Biochemist: The target is the bacterial bifunctional protein PyrR, with this sequence: MNMGEDKMAEAVEQLAGAIVEKYAGEKFALIGLRSRGDEVALRLKSQLEAKGVELDFGILDISLYRDDLNHLSANPKLQASEISFAVDGAKVILVDDVLFTGRTVRSAIDALMDYGRPAGVELAVLVDRGHRELPIEPNYVGISIETERLDDVVVHLKNTDGVDEILVHRAQS

The starting minibinder is: SEEEKKRRLAELGEKIREQMRNGRLAKLSEVAEFMFLEDAADLSGEERQAAEDVLDAMDRYNQ

Co-folded model of the target and the binder:
Amino acid sequence: MNMGEDKMAEAVEQLAGAIVEKYAGEKFALIGLRSRGDEVALRLKSQLEAKGVELDFGILDISLYRDDLNHLSANPKLQASEISFAVDGAKVILVDDVLFTGRTVRSAIDALMDYGRPAGVELAVLVDRGHRELPIEPNYVGISIETERLDDVVVHLKNTDGVDEILVHRAQS
Amino acid sequence: SEEEKKRRLAELGEKIREQMRNGRLAKLSEVAEFMFLEDAADLSGEERQAAEDVLDAMDRYNQ
């Protein structure tokens, strides 16, 4: 199963519409989860701004944010988080490309705690593929797909990967 | 207030447990609030254990 640029744009528009409905002129922040969640968040930001929404924007990099980071030398690629607004009291929407087990989002919440105490945190995902290992649901979903645990779900984004596509490779043919 | 944080933490913990018992998932927003309150509140040993039991139950969620 392959979904292209048009379906992806439709999904981003659906996320934007739902967020506008919920926040109805209240200020909030988007934080994209690197990698790929940041590009999804940028597209979502563009759609929201086109609808007249004012928001704060940040990027959270958790790929190198682990409890045991102290065992290694400095990694020259780490620390690409960019959060320049006050997290204390903010209404935050975390944005990611694919929700699978929920472990990435779990780590993102831990990382966010280092920046402050938001008034609330919600989750928007481009794709929900199921198979949670944590009992969480996103607050906003672009595309829900039914998968088997061993299926491969890949989101490619033009600025990161050169093409906009969502690929679902079924483990059993 | 500290009392209000603890009351809300307990309320969210029970709600999350109820959702898991009923085969439901919790909204990320409620799970995050629980985690932020657990981190911020000045919990007694008994209160801390109760919150950790909820976190352990969440971590053992497998289907």

Structural biologist: All the structures and outcomes here come from a structure prediction model, and none has been tested experimentally.

Biochemist: What does Y61V do, near the binder's C-terminus?

Structural biologist: It is predicted to weaken binding greatly. The binder's Tyr61 rests against target Glu133, Leu134 and Pro135, and with valine there is no reliable model of the complex. Valine is probably too short to cover this loop as an aromatic ring does.

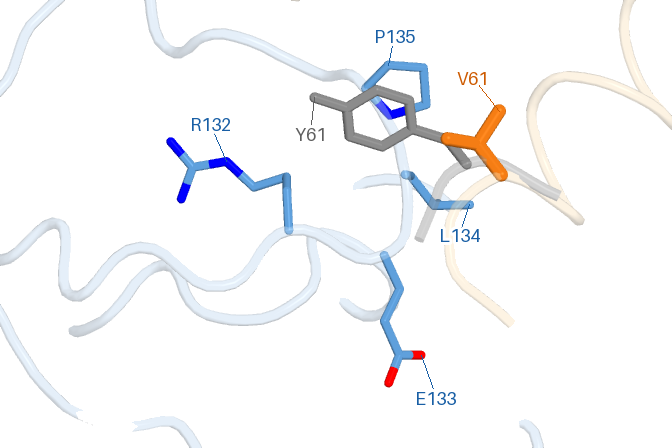
Y61V beside target Arg132, Glu133, Leu134 and Pro135, with the old side chain gray, the new one orange and target residues blue. These views use one predicted model apiece and draw its polar contacts as dashes; some don't hold up in repeat predictions, and the text doesn't count them.

Biochemist: And L28W in the second helix, with N62E in the tail?

Structural biologist: The predicted effect is neutral. Tryptophan keeps leucine's contacts with target Val105, Glu122 and Leu123, and trades Val121 for Ile109 and Ile136. The binder's Glu62 forms a salt bridge with target Arg149, but its Ala32 loses hold of Ile109 and Val121. Gains and losses may cancel.

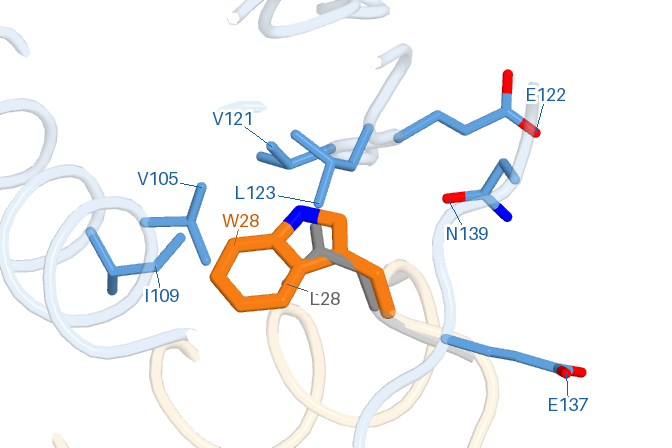
L28W among target Val105, Ile109, Val121, Glu122 and Leu123.

Biochemist: What about reversing a charge with K27E, in the loop before that helix?

Structural biologist: Predicted binding hardly moves. The binder's Lys27 lies against target Glu137, and glutamate puts a like charge nearby. That looks tolerable, perhaps because the neighboring binder residues hold Glu137 through backbone hydrogen bonds.

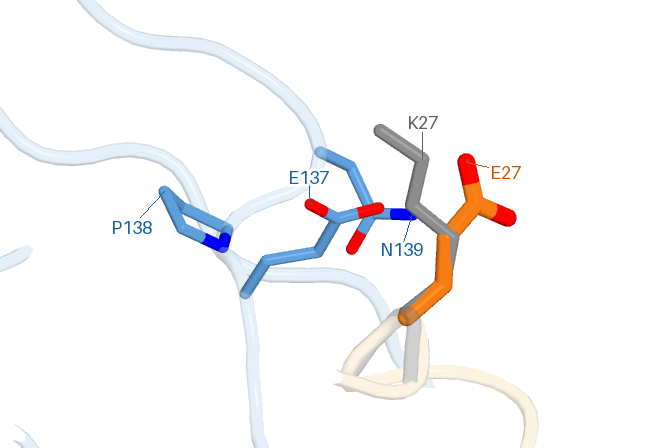
K27E near target Glu137, Pro138 and Asn139.

Biochemist: How does F36W fare, in the second helix?

Structural biologist: Its predicted effect is strongly negative. The binder's Phe36 touches target Ile109, Leu112, Met113, Arg117 and Pro118, while tryptophan keeps only Met113 and Arg117. The backbone hydrogen bonds from binder Ala26 and Leu28 to target Glu137 also disappear, suggesting that the bulkier ring shifts the binder.

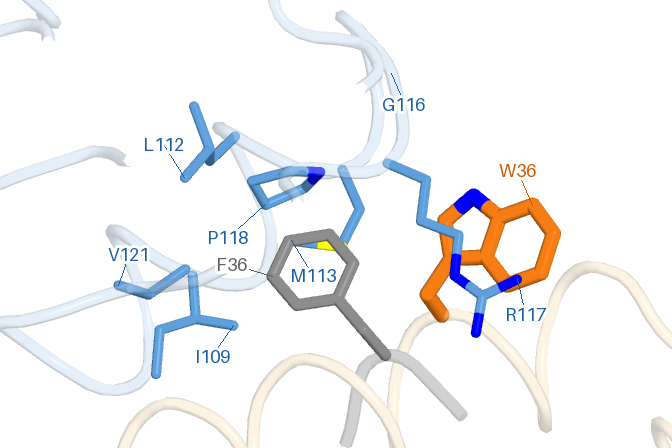
F36W near target Ile109, Leu112, Met113, Arg117 and Pro118.

Biochemist: And tryptophan in the tail, Y61W?

Structural biologist: That is predicted to strengthen binding, and the variant becomes the current lead. The binder's Trp61 keeps tyrosine's contacts with target Glu133, Leu134 and Pro135 and adds Arg132, while binder Asn62 settles against Glu133. A broad ring seems to suit this loop, which fits the valine result.

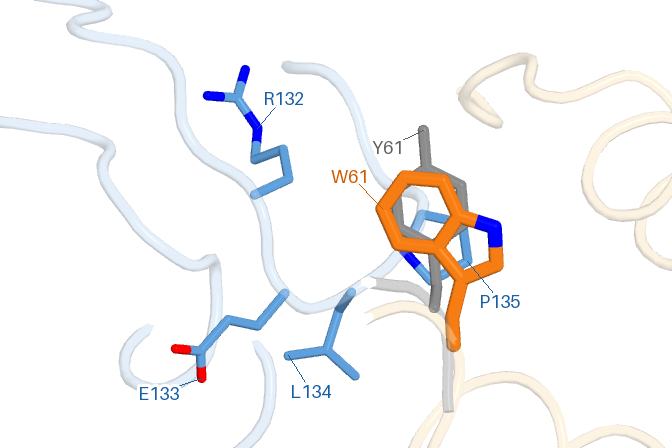
Y61W beside target Arg132, Glu133, Leu134 and Pro135.

Biochemist: With Trp61 in place, what comes of A32S and M58I, in the second and third helices?

Structural biologist: Together they are predicted to weaken binding sharply. The binder's Ala32 sits against target Ile109 and Val121; serine gains a hydrogen bond to the Val121 backbone but loses Ile109. Binder Ile58 touches target Pro135, as methionine does. A hydroxyl may suit the nonpolar spot poorly, though either change could be responsible.

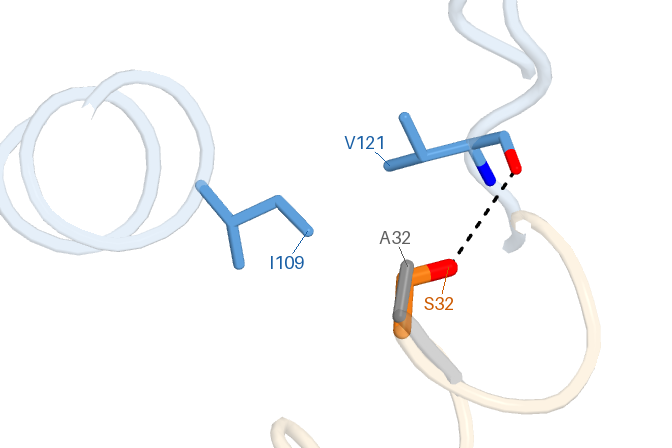
A32S next to target Ile109 and Val121.

Biochemist: What happens with I16M, A26S, L28V and A40S together?

Structural biologist: The predicted effect is positive, and all four carry forward in the current lead. The binder's Val28 keeps target Val105 and Leu123 and exchanges Val121 and Glu122 for Ile136, a plausible fit for a compact nonpolar side chain. Binder Ser26 preserves the backbone hydrogen bonds to target Pro135 and Glu137. Position 40 gives up target Arg117, and position 16 has no lasting contact before or after. No single change can take the credit.

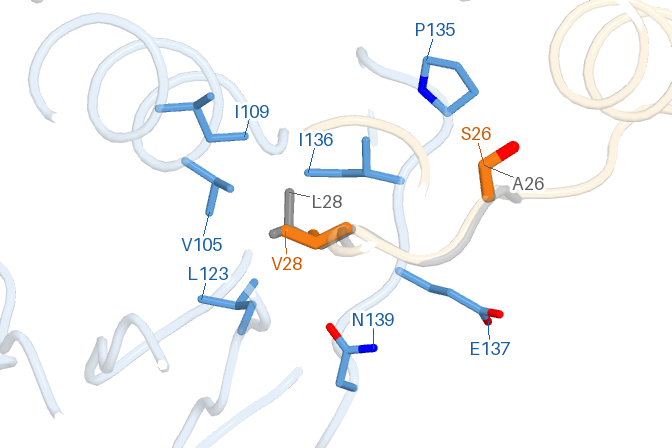
L28V and A26S near target Val105, Leu123, Pro135, Ile136 and Glu137.

Biochemist: Next is R24K, L25V, F36V and D39G.

Structural biologist: The predicted effect is negligible, so the current lead stays. In the binder's loop, Lys24 and Val25 meet target Pro135 much as the old residues do. Binder Val36 keeps target Arg117 and Pro118 but loses Leu112 and Met113, and Gly39 gives up Met113 and the salt bridge with Arg117. The contacts don't explain why these losses cost so little.

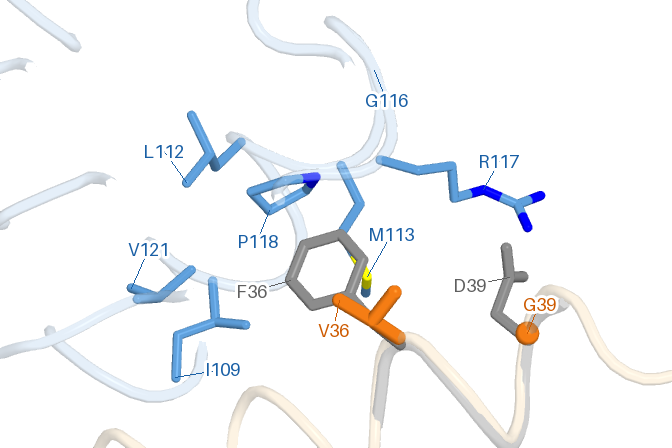
F36V and D39G near target Leu112, Met113, Arg117 and Pro118.

Biochemist: How about S29D with A32Q, both in the second helix?

Structural biologist: This pair has a large negative predicted effect. The binder's Asp29 still hydrogen-bonds to target Asn139 but brings its charge close to Glu122. Binder Gln32 keeps target Ile109 and Val121 and bonds to the Val121 backbone, while binder Val28 slips off Ile136. Repulsion, crowding or both could outweigh the added bonding.

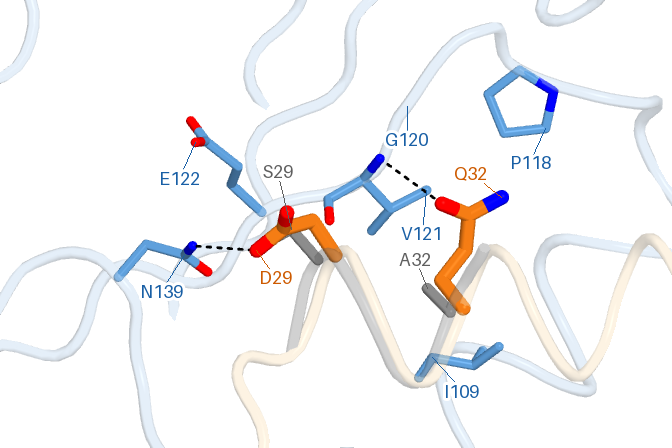
A32Q and S29D near target Ile109, Val121, Glu122 and Asn139.

Biochemist: And E14A, in the first helix?

Structural biologist: It leaves predicted binding about the same. Neither side chain has a persistent contact with the target. A hydrogen bond appears elsewhere, between binder Gln63 and target Arg103, without evident benefit.

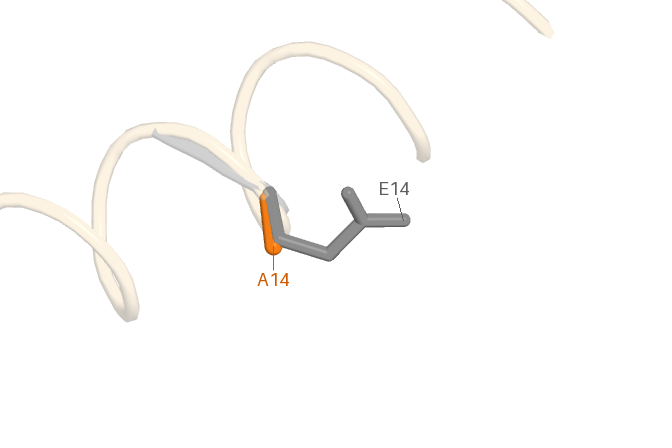
E14A, with no target residue close enough to be drawn.

Biochemist: What do K27R, A32I, D39N and N62S do as a set?

Structural biologist: They are predicted to weaken binding substantially. The binder's Arg27 keeps the salt bridge that lysine makes with target Glu137 in the current lead, and Ile32 still touches target Ile109 and Val121. Binder Asn39 loses the salt bridge to target Arg117, and Ser62 loses the hydrogen bond to the Arg132 backbone. This variant alone can't tell us which change matters.

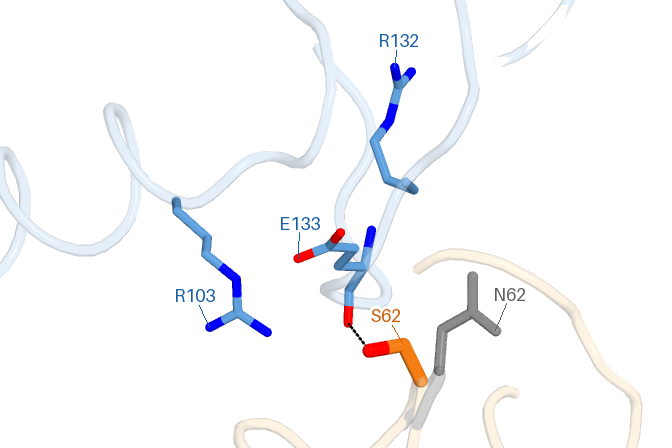
N62S near target Arg103, Arg132 and Glu133.

Biochemist: Then what does A32I do by itself?

Structural biologist: The predicted effect is again strongly negative, so it could account for the previous result. Isoleucine meets target Ile109 and Val121 as alanine does, but binder Met35 loses target Met113 and binder Phe36 loses Leu112. The extra bulk probably holds the helix away from the surface.

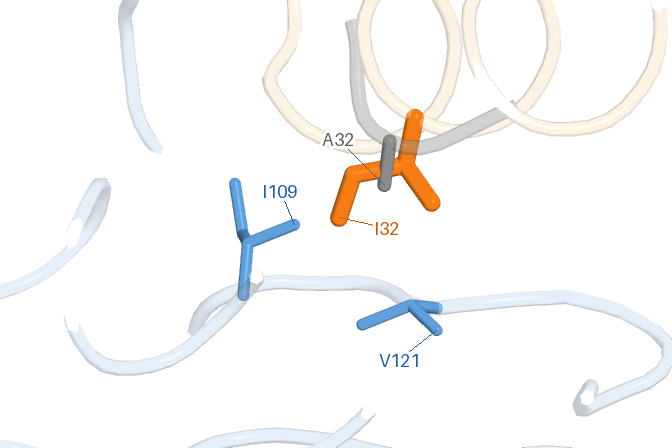
A32I next to target Ile109 and Val121.

Biochemist: What about S26R, in the loop?

Structural biologist: Binding is predicted to weaken markedly. The backbone hydrogen bonds to target Pro135 and Glu137 remain, and binder Phe36 trades target Leu112 for Val121. These contacts offer no clear explanation, though alanine and serine both being accommodated suggests a need for something small.

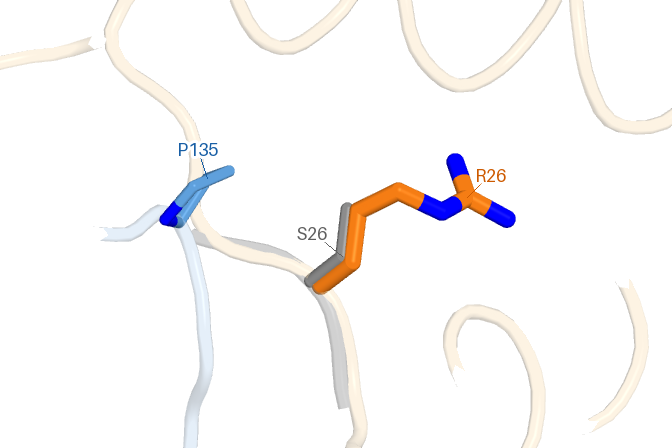
S26R beside target Pro135.

Biochemist: And A32M, with its flexible side chain?

Structural biologist: It too is predicted to weaken binding greatly. Methionine touches the same target residues as alanine, Ile109 and Val121, while binder Phe36 loses target Leu112 and binder Asp59 loses its backbone hydrogen bond with target Arg103. Flexibility apparently doesn't make up for size.

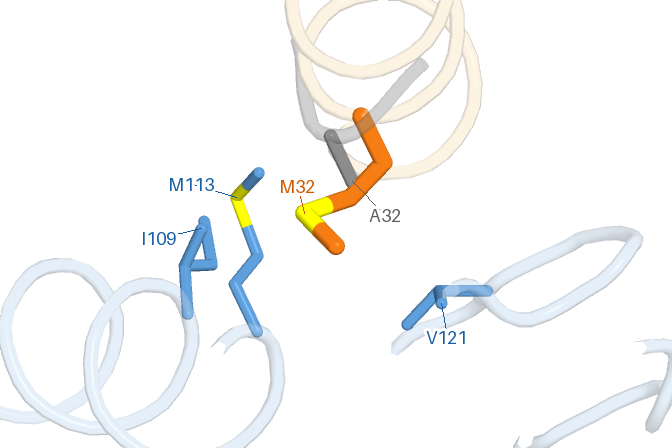
A32M near target Ile109, Met113 and Val121.

Biochemist: Does lengthening the tail's amide with N62Q matter?

Structural biologist: The predicted effect is essentially nil. The binder's Asn62 hydrogen-bonds to the backbones of target Arg132 and Glu133, whereas glutamine only grazes Glu133. Those bonds seem to contribute little, perhaps because they are exposed to water.

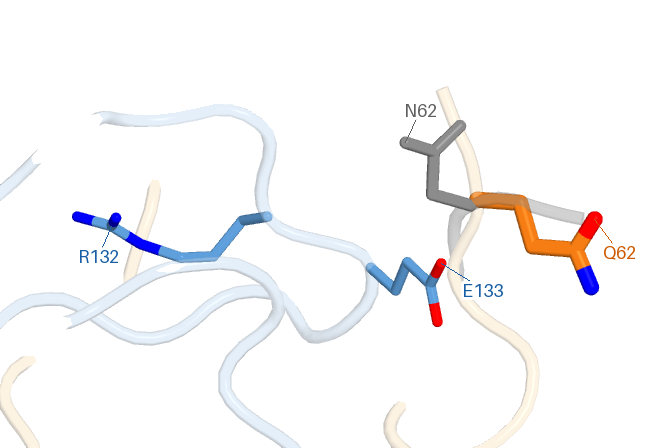
N62Q near target Arg132 and Glu133.

Biochemist: How does Q19N with F36I turn out?

Structural biologist: The pair is predicted to strengthen binding, and both changes join the current lead. The binder's Ile36 keeps target Met113, Arg117 and Pro118 while releasing Leu112. Binder Ser40 now reaches target Arg117, and binder Ser29 adds a backbone hydrogen bond with target Asn139, although Ala32 loses target Ile109. A smaller nonpolar side chain may seat the helix better. Position 19, in the first helix, makes no regular target contact either way, but its contribution can't be ruled out.

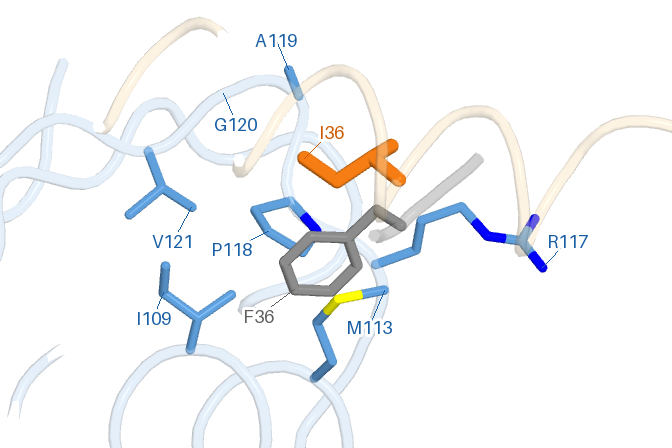
F36I near target Ile109, Met113, Arg117 and Pro118.

Biochemist: What follows from V28W, A32L, M35D and W61V?

Structural biologist: The predicted effect is heavily negative, and the model finds no dependable placement for the binder. The changes enlarge binder positions 28 and 32, replace a methionine lying on target Arg106 and Ile109 with a charged residue, and remove the ring from the target's Arg132 to Pro135 loop. Earlier variants make positions 32 and 61 likely culprits, but the effects can't be separated.

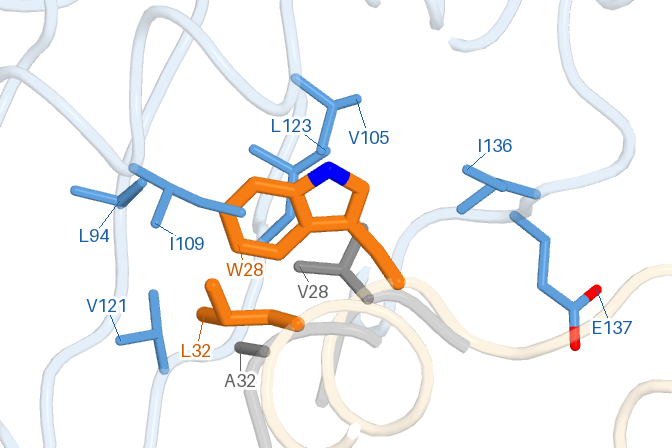
V28W and A32L among target Val105, Ile109, Val121, Leu123 and Ile136.

Biochemist: And S26D with S29H?

Structural biologist: These are predicted to weaken binding severely, with no trustworthy bound structure. In the current lead, binder Ser26 bonds through its backbone to target Pro135 and Glu137, and binder Ser29 to target Asn139. Aspartate might be repelled by Glu137, or histidine might crowd its site, but neither idea is tested alone.

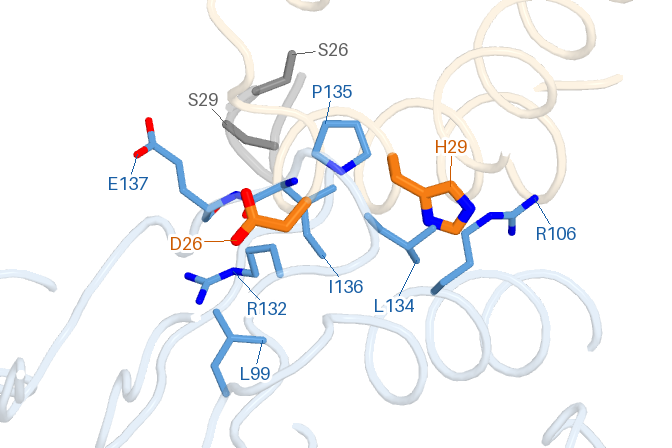
S26D and S29H laid onto the earlier design's pose, near target Pro135, Ile136 and Glu137.

Biochemist: Which design is best overall?

Structural biologist: The one carrying I16M, Q19N, A26S, L28V, F36I, A40S and Y61W. It is predicted to bind far more strongly than the starting design, with a confidently modelled interface.

Its sequence is: SEEEKKRRLAELGEKMRENMRNGRLSKVSEVAEFMILEDSADLSGEERQAAEDVLDAMDRWNQ

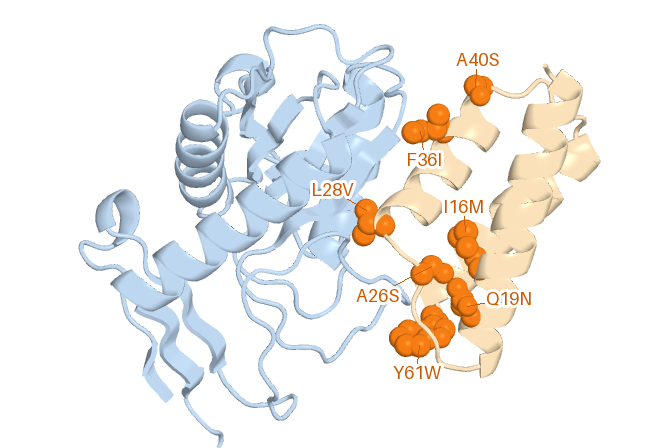
The final complex, with the target pale blue, the binder pale orange and the side chains that differ from the start as orange spheres.

Biochemist: So what does this target want from a binder?

Structural biologist: The predictions favor a broad aromatic ring at binder position 61, tryptophan over tyrosine, covering target Arg132 to Pro135. They also favor a binder loop whose backbone pairs with target Pro135 and Glu137, with alanine or serine at 26. Just beyond it, serine at 29 bonds to target Asn139.

Along the binder's second helix, they favor a close nonpolar fit. Position 28 meets target Val105, Leu123 and Ile136 and takes valine in the best design, though it tolerates larger residues. Alanine at 32 faces target Val121, methionine at 35 lies on Arg106 and Ile109, and a medium-sized side chain such as isoleucine at 36 covers Met113, Arg117 and Pro118. Charges at binder positions 27 and 39 and the hydrogen bonds at 62 appear less important.

The things to avoid, on these predictions, are anything larger than alanine at binder position 32, arginine at 26, tryptophan at 36 and valine at 61. Acidic residues at 26 and 29 are suspect too, though they appear only alongside other changes.